# Designing a minibinder for a Fur family transcriptional regulator

The target is a Fur family transcriptional regulator from Aciditerrimonas ferrireducens.

Target sequence: MASDSVRSRILAAGQRITPQRDLVAEVLEQADRPLSAQELLVAVEARDRRIGRATVFRTLQSLQEAGIVQQVPRPGGQGGYLLCATSGHHHHLVCQRCGRVEDLPEEEVAAFVGAVARDHGFAVDHASFELSGTCAACR

Starting binder sequence: SEEEFEALKNLYSKEQFKRIEKVLDKASDEKEELFEKALDEIAEFAKDIKKLIELKEKVKKKIKNKETYEVLDEIADDLIERNQ

In silico complex, binder last:
């Protein structure tokens, strides 16, 4: 079962704790890296064969719209899915060599967005981005 | 496969997706299971017009909740039309 923290976030988003949401969240929580949709499907099917691939994909989209799951770039082209550390939109550093993902601290995002808004006289309502590059271990 | 994944991305309209999620969040466990199985069968046979017609009849007999039935029926009709 997914952790109590993750299950609480699902409930706070106004969603029921369904078997498929619980299992998808658990698989992503236990992963040490972002998973492709296919990797997620394989892991879910190994745990419960009754869950179809359309259900897995729809559940993933639902969790993504709730801000519980985020898609990030991966080496090799297709995106990977991960559980966000907290609910809401997160900004990440993504290593294009090893696939490691780090949260970009909210203070640094706010500082950057604030500087841009100030320098351009622009009122920013929302920021949406990731930074792709090479992590310290891969440099 | 990546082709299958892309097909699944386009399976439901934005409005259909929202209706599906609303039905699921309000369903009892038993009704949720029936609805999920119907959705999975429709997705599995998304390009098979004959099977989709059969599934529409099956859904009509098994799904008593009107809102639930109508969203399933609409998705099946949409897929039949796309594949004619």
């Amino acid at each position: 079962m997914a952790s109590d923290s993750v299950r609480s976030r699902i409930l706070a988003a106004g969603q029921r704790i369904t078997p498929q949401r619980d299992l998808v969240a658990e698989v992503l929580e236990q992963a040490d890296r972002p998973l492709s949709a296919q990797e997620l499907l394989v892991a879910v099917e190994a745990r419960d064969r009754r869950i179809g691939r359309a259900t897995v994909f729809r559940t993933l989209q639902s969790l993504q719209e709730a801000g519980i799951v985020q898609q990030v770039p991966r080496p090799g082209g297709q995106g990977g899915y991960l559980l966000c550390a907290t609910s809401g939109h997160h900004h990440h550093l993504v290593c294009q060599r090893c696939g490691r993902v780090e949260d970009l601290p909210e203070e640094e995002v706010a500082a950057f967005v604030g500087a841009v808004a100030r320098d351009h006289g622009f009122a920013v309502d929302h920021a949406s981005f990731e930074l792709s590059g090479t992590c310290a271990a891969c440099r | 496969s990546e082709e299958e994944f892309e097909a699944l991305k386009n399976l439901y309209s934005k409005e259909q997706f929202k209706r599906i999620e609303k039905v699921l969040d309000k369903a009892s466990d038993e009704k949720e299971e029936l609805f999920e199985k119907a959705l999975d069968e429709i997705a599995e046979f998304a390009k098979d017009i004959k099977k989709l017609i059969e599934l529409k009849e099956k859904v009509k007999k098994k799904i008593k909740n009107k809102e639930t039935y109508e969203v399933l029926d609409e998705i099946a009709d949409d897929l039949i039309e796309r594949n004619q």

All structures here are computed, so every effect on binding is a prediction rather than a measurement.

## Glutamate 4 to leucine and glutamate 21 to tyrosine

Assume the binder takes both mutations. Is binding predicted to drop? Yes, it is, and the variant has no reliable pose. In the starting design, Glu4 in helix 1 pairs with target Arg53, while Glu21 in helix 2 engages target Arg21 and Ser62. Neutral replacements cannot form salt bridges, which may explain the decline.

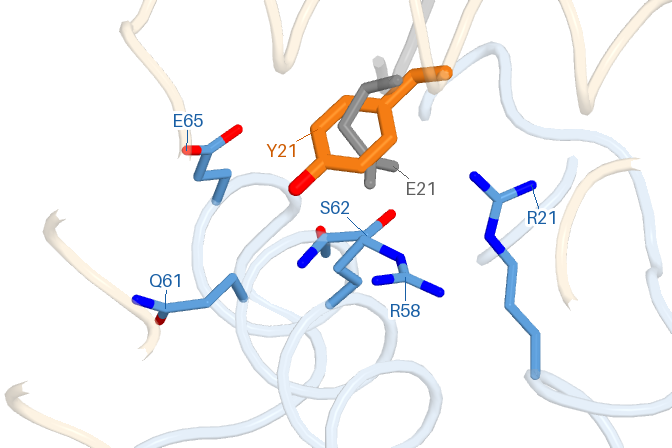
Glutamate 21 to tyrosine near target Arg21 and Ser62, with the old side chain gray, the new one orange and target residues blue. Here and below, any dashes link polar atoms that lie close in one sampled model; the text counts only contacts that most of the models share.

## Glutamate 2 to leucine and isoleucine 20 to tryptophan

True or false: these mutations would boost affinity. False; predicted affinity goes down, and the binder's placement becomes uncertain. Its Glu2 originally rests against target Gln78, and its Ile20 only grazes target Arg58. Lost polarity or added bulk could be responsible.

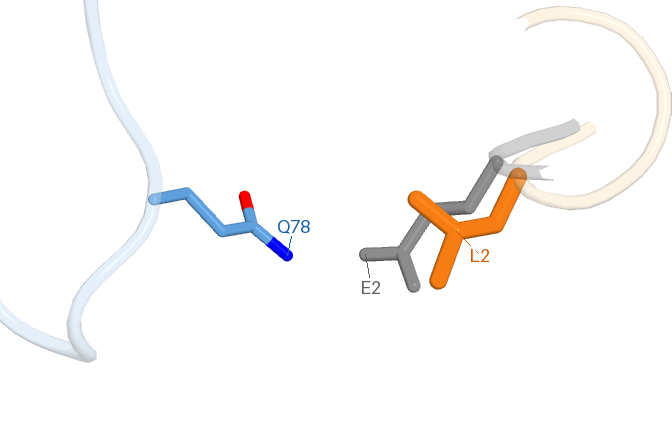
Glutamate 2 to leucine beside target Gln78.

## Leucine 8 to phenylalanine and lysine 9 to phenylalanine

What do these helix 1 mutations do to binding strength? Predicted strength decreases. Binder Phe8 keeps leucine's contacts with target Ala54 and Phe57 but loses Arg53, and position 9 moves from target Phe57 to Gln61. The binder shifts, gaining some contacts but breaking its Glu21 hydrogen bond to target Ser62 and its Asp25 salt bridge to target Arg21. The rings may be too bulky for the original fit.

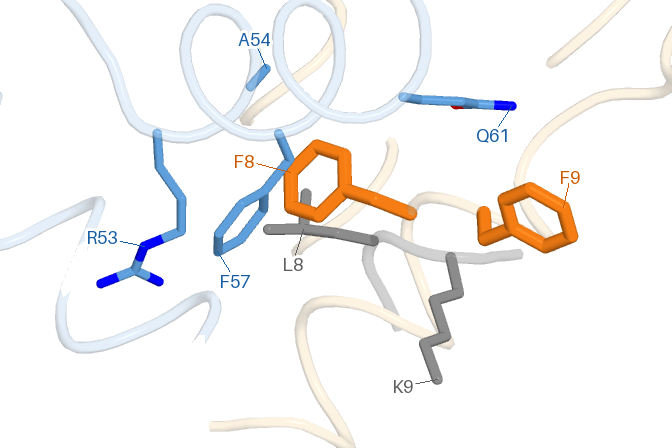
Leucine 8 and lysine 9 to phenylalanine, with target Arg53, Ala54, Phe57 and Gln61.

## Glutamate 32 to isoleucine and aspartate 40 to methionine

What follows for target engagement from these helix 3 mutations? Probably much weaker engagement, with no dependable pose. In the running best, Glu32 pairs with target Arg16, touches Thr18 and hydrogen bonds to Gln20, while the binder's Asp40 hydrogen bonds to target Thr55. Hydrophobic side chains cannot reproduce those polar bonds.

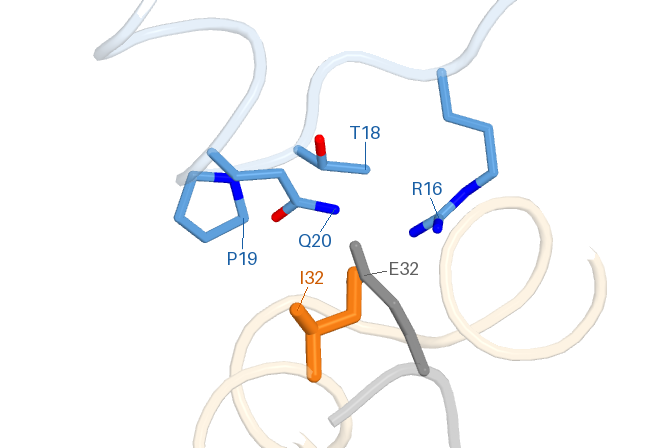
Glutamate 32 to isoleucine near target Arg16, Thr18 and Gln20.

## Glutamate 2 to aspartate and phenylalanine 17 to methionine

Suppose both are introduced. Is binding expected to fall? Yes, it is predicted to fall. Binder Asp2 trades target Gln78 for hydrogen bonds to the backbone of Ala37 and Gln38. Binder Phe17 spans target Arg58, Gln61, Ser62 and Glu65, but methionine reaches only Arg58. Losing the ring's broad coverage plausibly outweighs the new bonds.

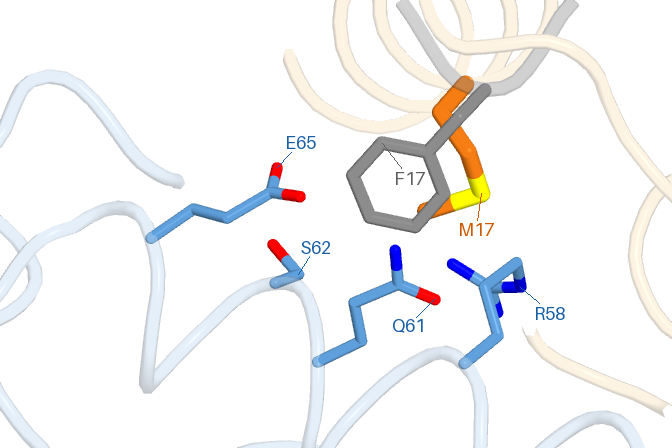
Phenylalanine 17 to methionine against target Arg58, Gln61, Ser62 and Glu65.

## Alanine 27 to tyrosine and glutamate 36 to histidine

True or false: this pair would raise affinity. False; modelled affinity declines, and no trustworthy pose emerges. The binder's loop residue Ala27 originally makes a backbone hydrogen bond to target Arg16, and its Glu36 engages target Gln20, Thr55 and Arg58. Either new ring might crowd its surroundings.

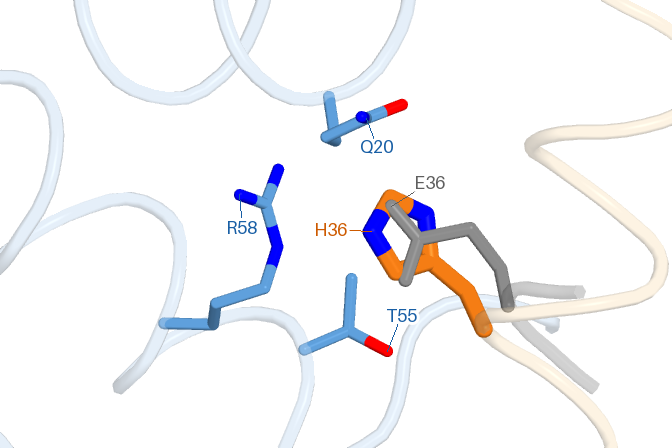
Glutamate 36 to histidine near target Gln20, Thr55 and Arg58.

## Glutamate 36 to threonine and aspartate 40 to threonine

How do these mutations affect binding strength? Computed strength decreases sharply, leaving the pose unresolved. Both binder acids hydrogen bond to target Thr55 in the running best. Threonine is polar too, but short and branched, so it may miss that partner, and it suits a helix poorly.

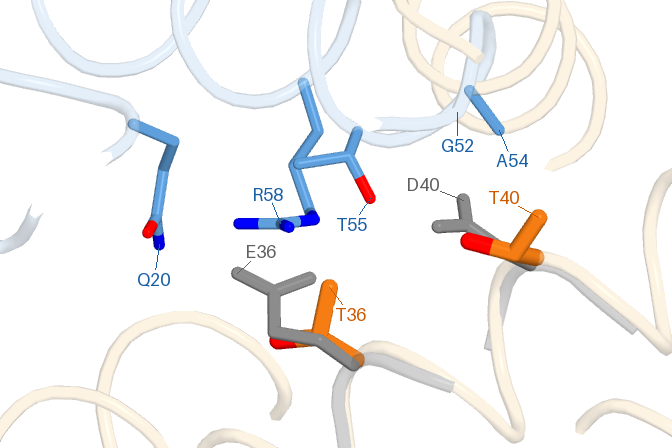
Glutamate 36 and aspartate 40 to threonine, overlaid on the earlier pose near target Thr55 and Arg58.

## Phenylalanine 5 to leucine and aspartate 40 to leucine

Can you predict the consequence for engagement? It is probably far weaker, and the binder cannot be placed with confidence. Its Phe5 originally lies against target Ala37, Phe57 and Tyr81. Leucine offers less surface there and, at position 40, no side-chain hydrogen bonds to target Thr55. Either loss could matter.

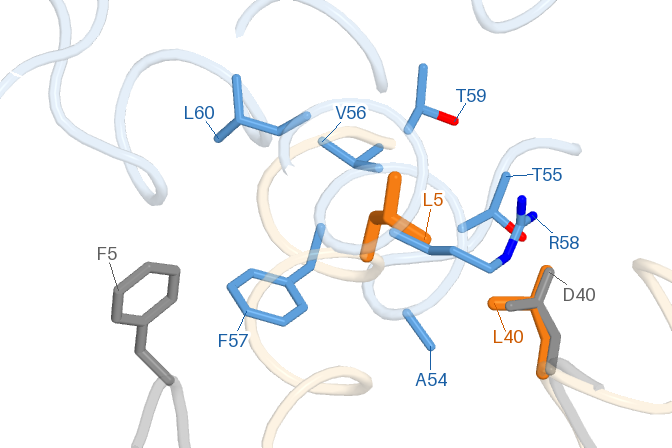
Phenylalanine 5 and aspartate 40 to leucine, overlaid on the earlier pose near target Thr55 and Phe57.

## Aspartate 29 to tyrosine and glutamate 36 to asparagine

Assume helix 3 carries both mutations. Is binding predicted to drop? No, it is predicted to rise substantially, and this variant becomes the running best. Binder Tyr29 lies against target Arg16 in place of a salt bridge. Binder Asn36 gives up glutamate's bonds to target Gln20 and Thr55 but packs against Thr55 and hydrogen bonds to Arg58. The binder's Asp40 also gains target Gly52, including its backbone. A closer fit may repay the lost charges, though neither mutation can claim the credit alone.

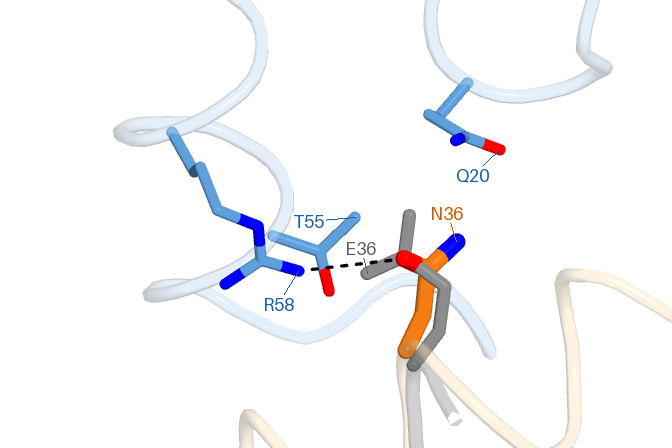
Glutamate 36 to asparagine near target Gln20, Thr55 and Arg58.

## Tyrosine 29 to alanine and glutamate 32 to serine

True or false: these mutations would strengthen binding. False; predicted affinity falls steeply, with no convincing pose. In the running best, both binder residues hold target Arg16, Tyr29 by packing and Glu32 by charge. Small neutral replacements presumably leave that arginine poorly held.

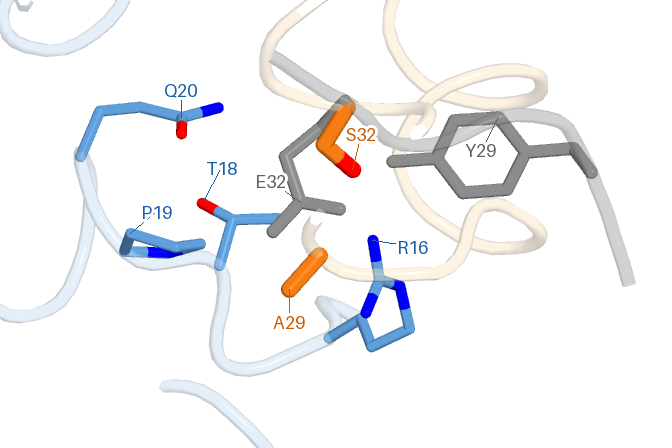
Tyrosine 29 to alanine and glutamate 32 to serine, overlaid on the earlier pose near target Arg16 and Pro19.

## Glutamate 21 to histidine and glutamate 32 to glycine

What is the impact on binding strength? It is expected to decrease greatly, and the pose is uncertain. Histidine replaces the binder's hydrogen-bonding partner for target Ser62. Glycine removes the salt bridge to target Arg16 and may also loosen helix 3.

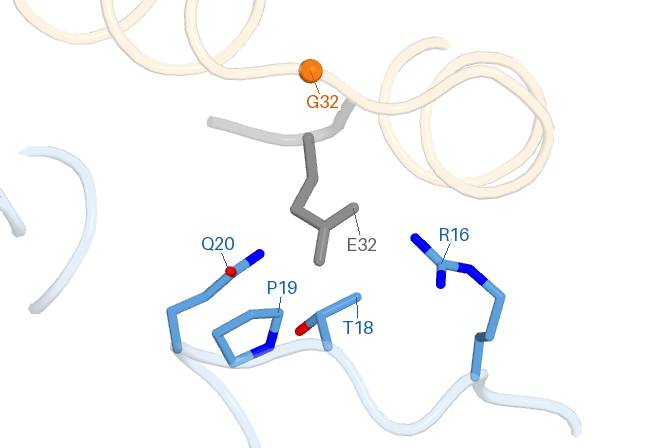
Glutamate 32 to glycine, overlaid on the earlier pose near target Arg16 and Gln20.

## Leucine 8 to phenylalanine and leucine 39 to glutamate

Where do these mutations leave engagement? Probably much weaker, without a reliable pose. In the running best, Leu8 sits against target Ala54 and Leu39 just brushes target Arg58. A glutamate near arginine sounds attractive, but nothing shows them pairing. Phenylalanine at binder position 8 again accompanies a loss, perhaps through crowding.

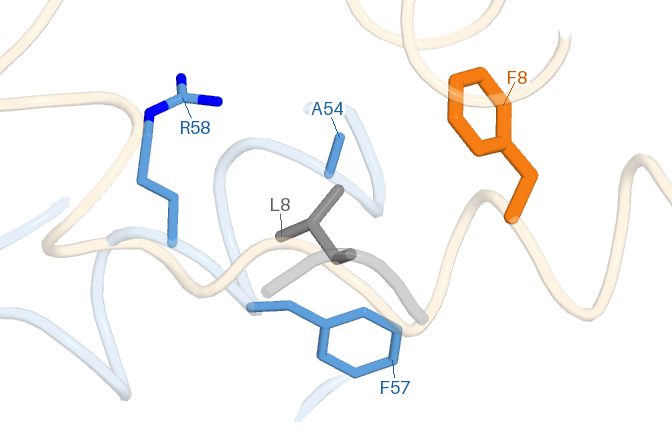
Leucine 8 to phenylalanine, overlaid on the earlier pose near target Ala54 and Phe57.

## Glutamate 21 to aspartate and lysine 26 to glutamine

Suppose helix 2 takes this pair. Is binding predicted to weaken? Yes, and by a wide margin. Binder Asp21 keeps the hydrogen bond to target Ser62 and adds a salt bridge to target Arg21, while position 26 has no lasting target contact before or after. The binder's Asn36 stops packing on target Thr55, but other contacts appear. These changes do not explain so large a decline.

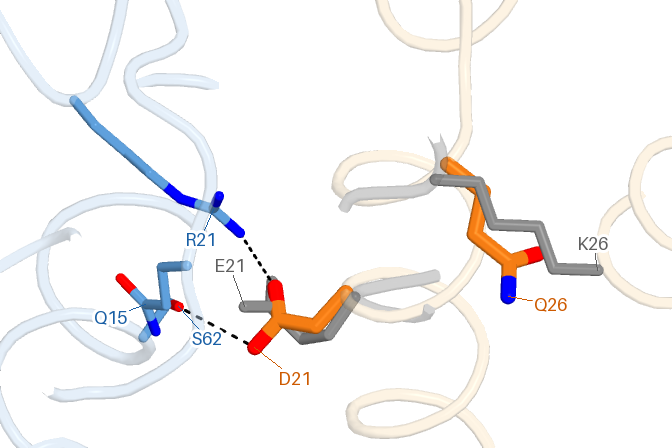
Glutamate 21 to aspartate and lysine 26 to glutamine, with target Gln15, Arg21 and Ser62.

## Phenylalanine 17 to glutamine and glutamate 32 to tryptophan

True or false: affinity would benefit from these mutations. False; computed affinity drops heavily, and no pose is dependable. The binder gives up the ring covering target Arg58, Gln61 and Glu65, along with the acid paired with target Arg16. Tryptophan can stack on arginine, but there is no sign that it compensates here.

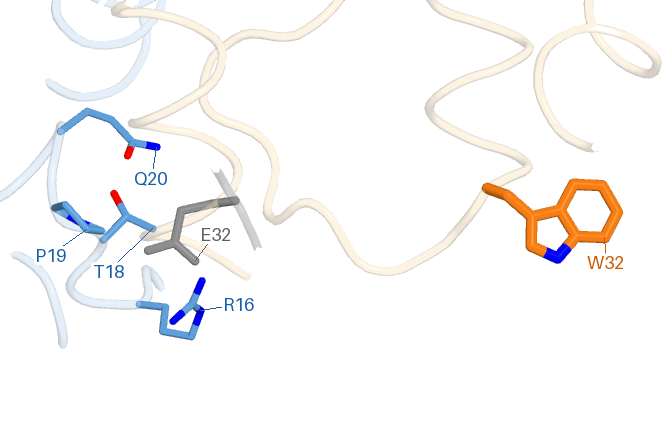
Glutamate 32 to tryptophan, overlaid on the earlier pose near target Arg16 and Gln20.

## Phenylalanine 5 to isoleucine and leucine 24 to isoleucine

How does binding strength respond? Predicted strength decreases markedly, and placement is unclear. In the running best, Phe5 contacts target Ala37 and Phe57, and the backbone of Leu24 hydrogen bonds to target Arg16. Isoleucine stays hydrophobic, but it lacks a flat ring, and its branching near the backbone could disturb either helix.

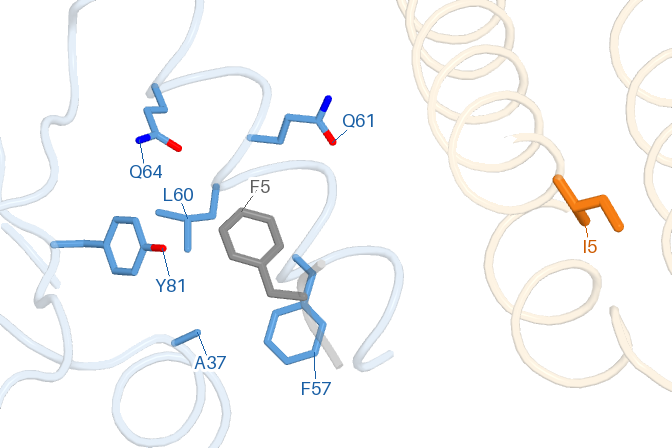
Phenylalanine 5 to isoleucine, overlaid on the earlier pose near target Ala37, Phe57 and Tyr81.

## Phenylalanine 5 to histidine and glutamate 21 to lysine

What would you predict for engagement? Probably weaker engagement. Binder His5 keeps target Phe57 and exchanges Ala37 for Tyr81, while binder Lys21 touches target Ser62 and pairs with Glu65. Despite some new packing elsewhere, helix 3 loses its Tyr29 contact with target Arg16 and its hydrogen bonds from Asn36 to target Arg58 and Asp40 to target Gly52. Those losses may outweigh the new salt bridge.

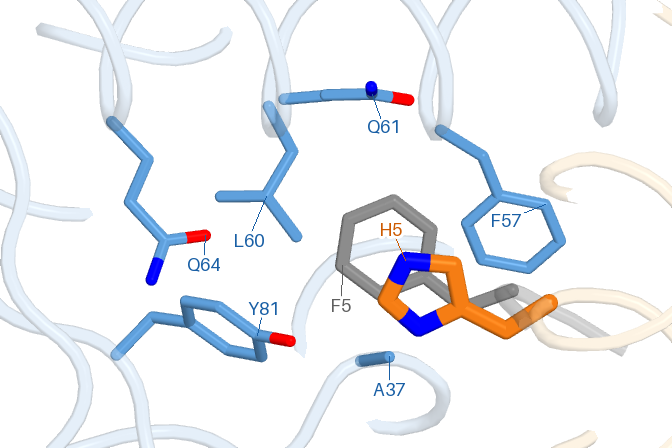
Phenylalanine 5 to histidine near target Ala37, Phe57 and Tyr81.

## Lysine 9 to arginine and threonine 68 to leucine

Assume both mutations are made. Is binding predicted to drop? No, it is predicted to rise, and the variant becomes the running best. Lys9 has no persistent target contact in the preceding design, whereas Arg9 packs against target Phe57, joined by binder Tyr12. Arginine's flat, charged tip generally suits an aromatic ring. Binder position 68, in helix 5, makes no lasting target contact either way, though leucine might stabilize that helix, so the credit remains unassigned.

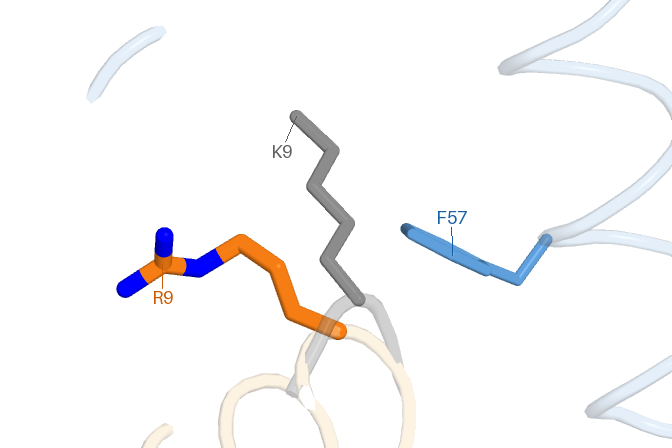
Lysine 9 to arginine beside target Phe57, with the earlier binder overlaid on the variant's pose.

## What this target wants from a binder

The best design overall carries lysine 9 to arginine, aspartate 29 to tyrosine, glutamate 36 to asparagine and threonine 68 to leucine. It is predicted to bind far better than the starting design, with a confidently modelled interface.

Final binder sequence: SEEEFEALRNLYSKEQFKRIEKVLDKASYEKEELFNKALDEIAEFAKDIKKLIELKEKVKKKIKNKELYEVLDEIADDLIERNQ

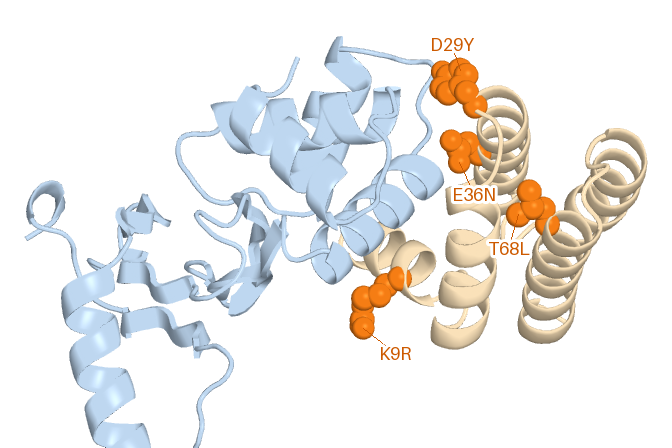
The final complex, with the target pale blue, the binder pale orange and side chains that differ from the start as orange spheres.

The predictions favor surrounding target Phe57 with the binder's aromatic Phe5 and Tyr12, compact Leu8 and long Arg9. In helix 2, they favor a broad ring at 17 across target Arg58, Gln61, Ser62 and Glu65, and glutamate at 21, which now reaches target Arg58 and Ser62.

In helix 3, they favor tyrosine at 29, now against target Pro19, and glutamate at 32 for target Arg16, Gln20 and Arg58. Asparagine at 36 and aspartate at 40 supply compact polar groups around target Thr55, with Asp40 bonding to the target backbone at Gly52, Ala54 and Thr55. The binder's backbone at 24 and 27 also holds target Arg16.

The predictions argue most strongly against replacing binder Glu32 or Asp40, since every such variant fares far worse. They also discourage replacing Phe5, Phe17 or Glu21, or enlarging Leu8. Because all mutations come in pairs, these preferences are inferences, and an extra salt bridge alone is no assurance of better predicted binding.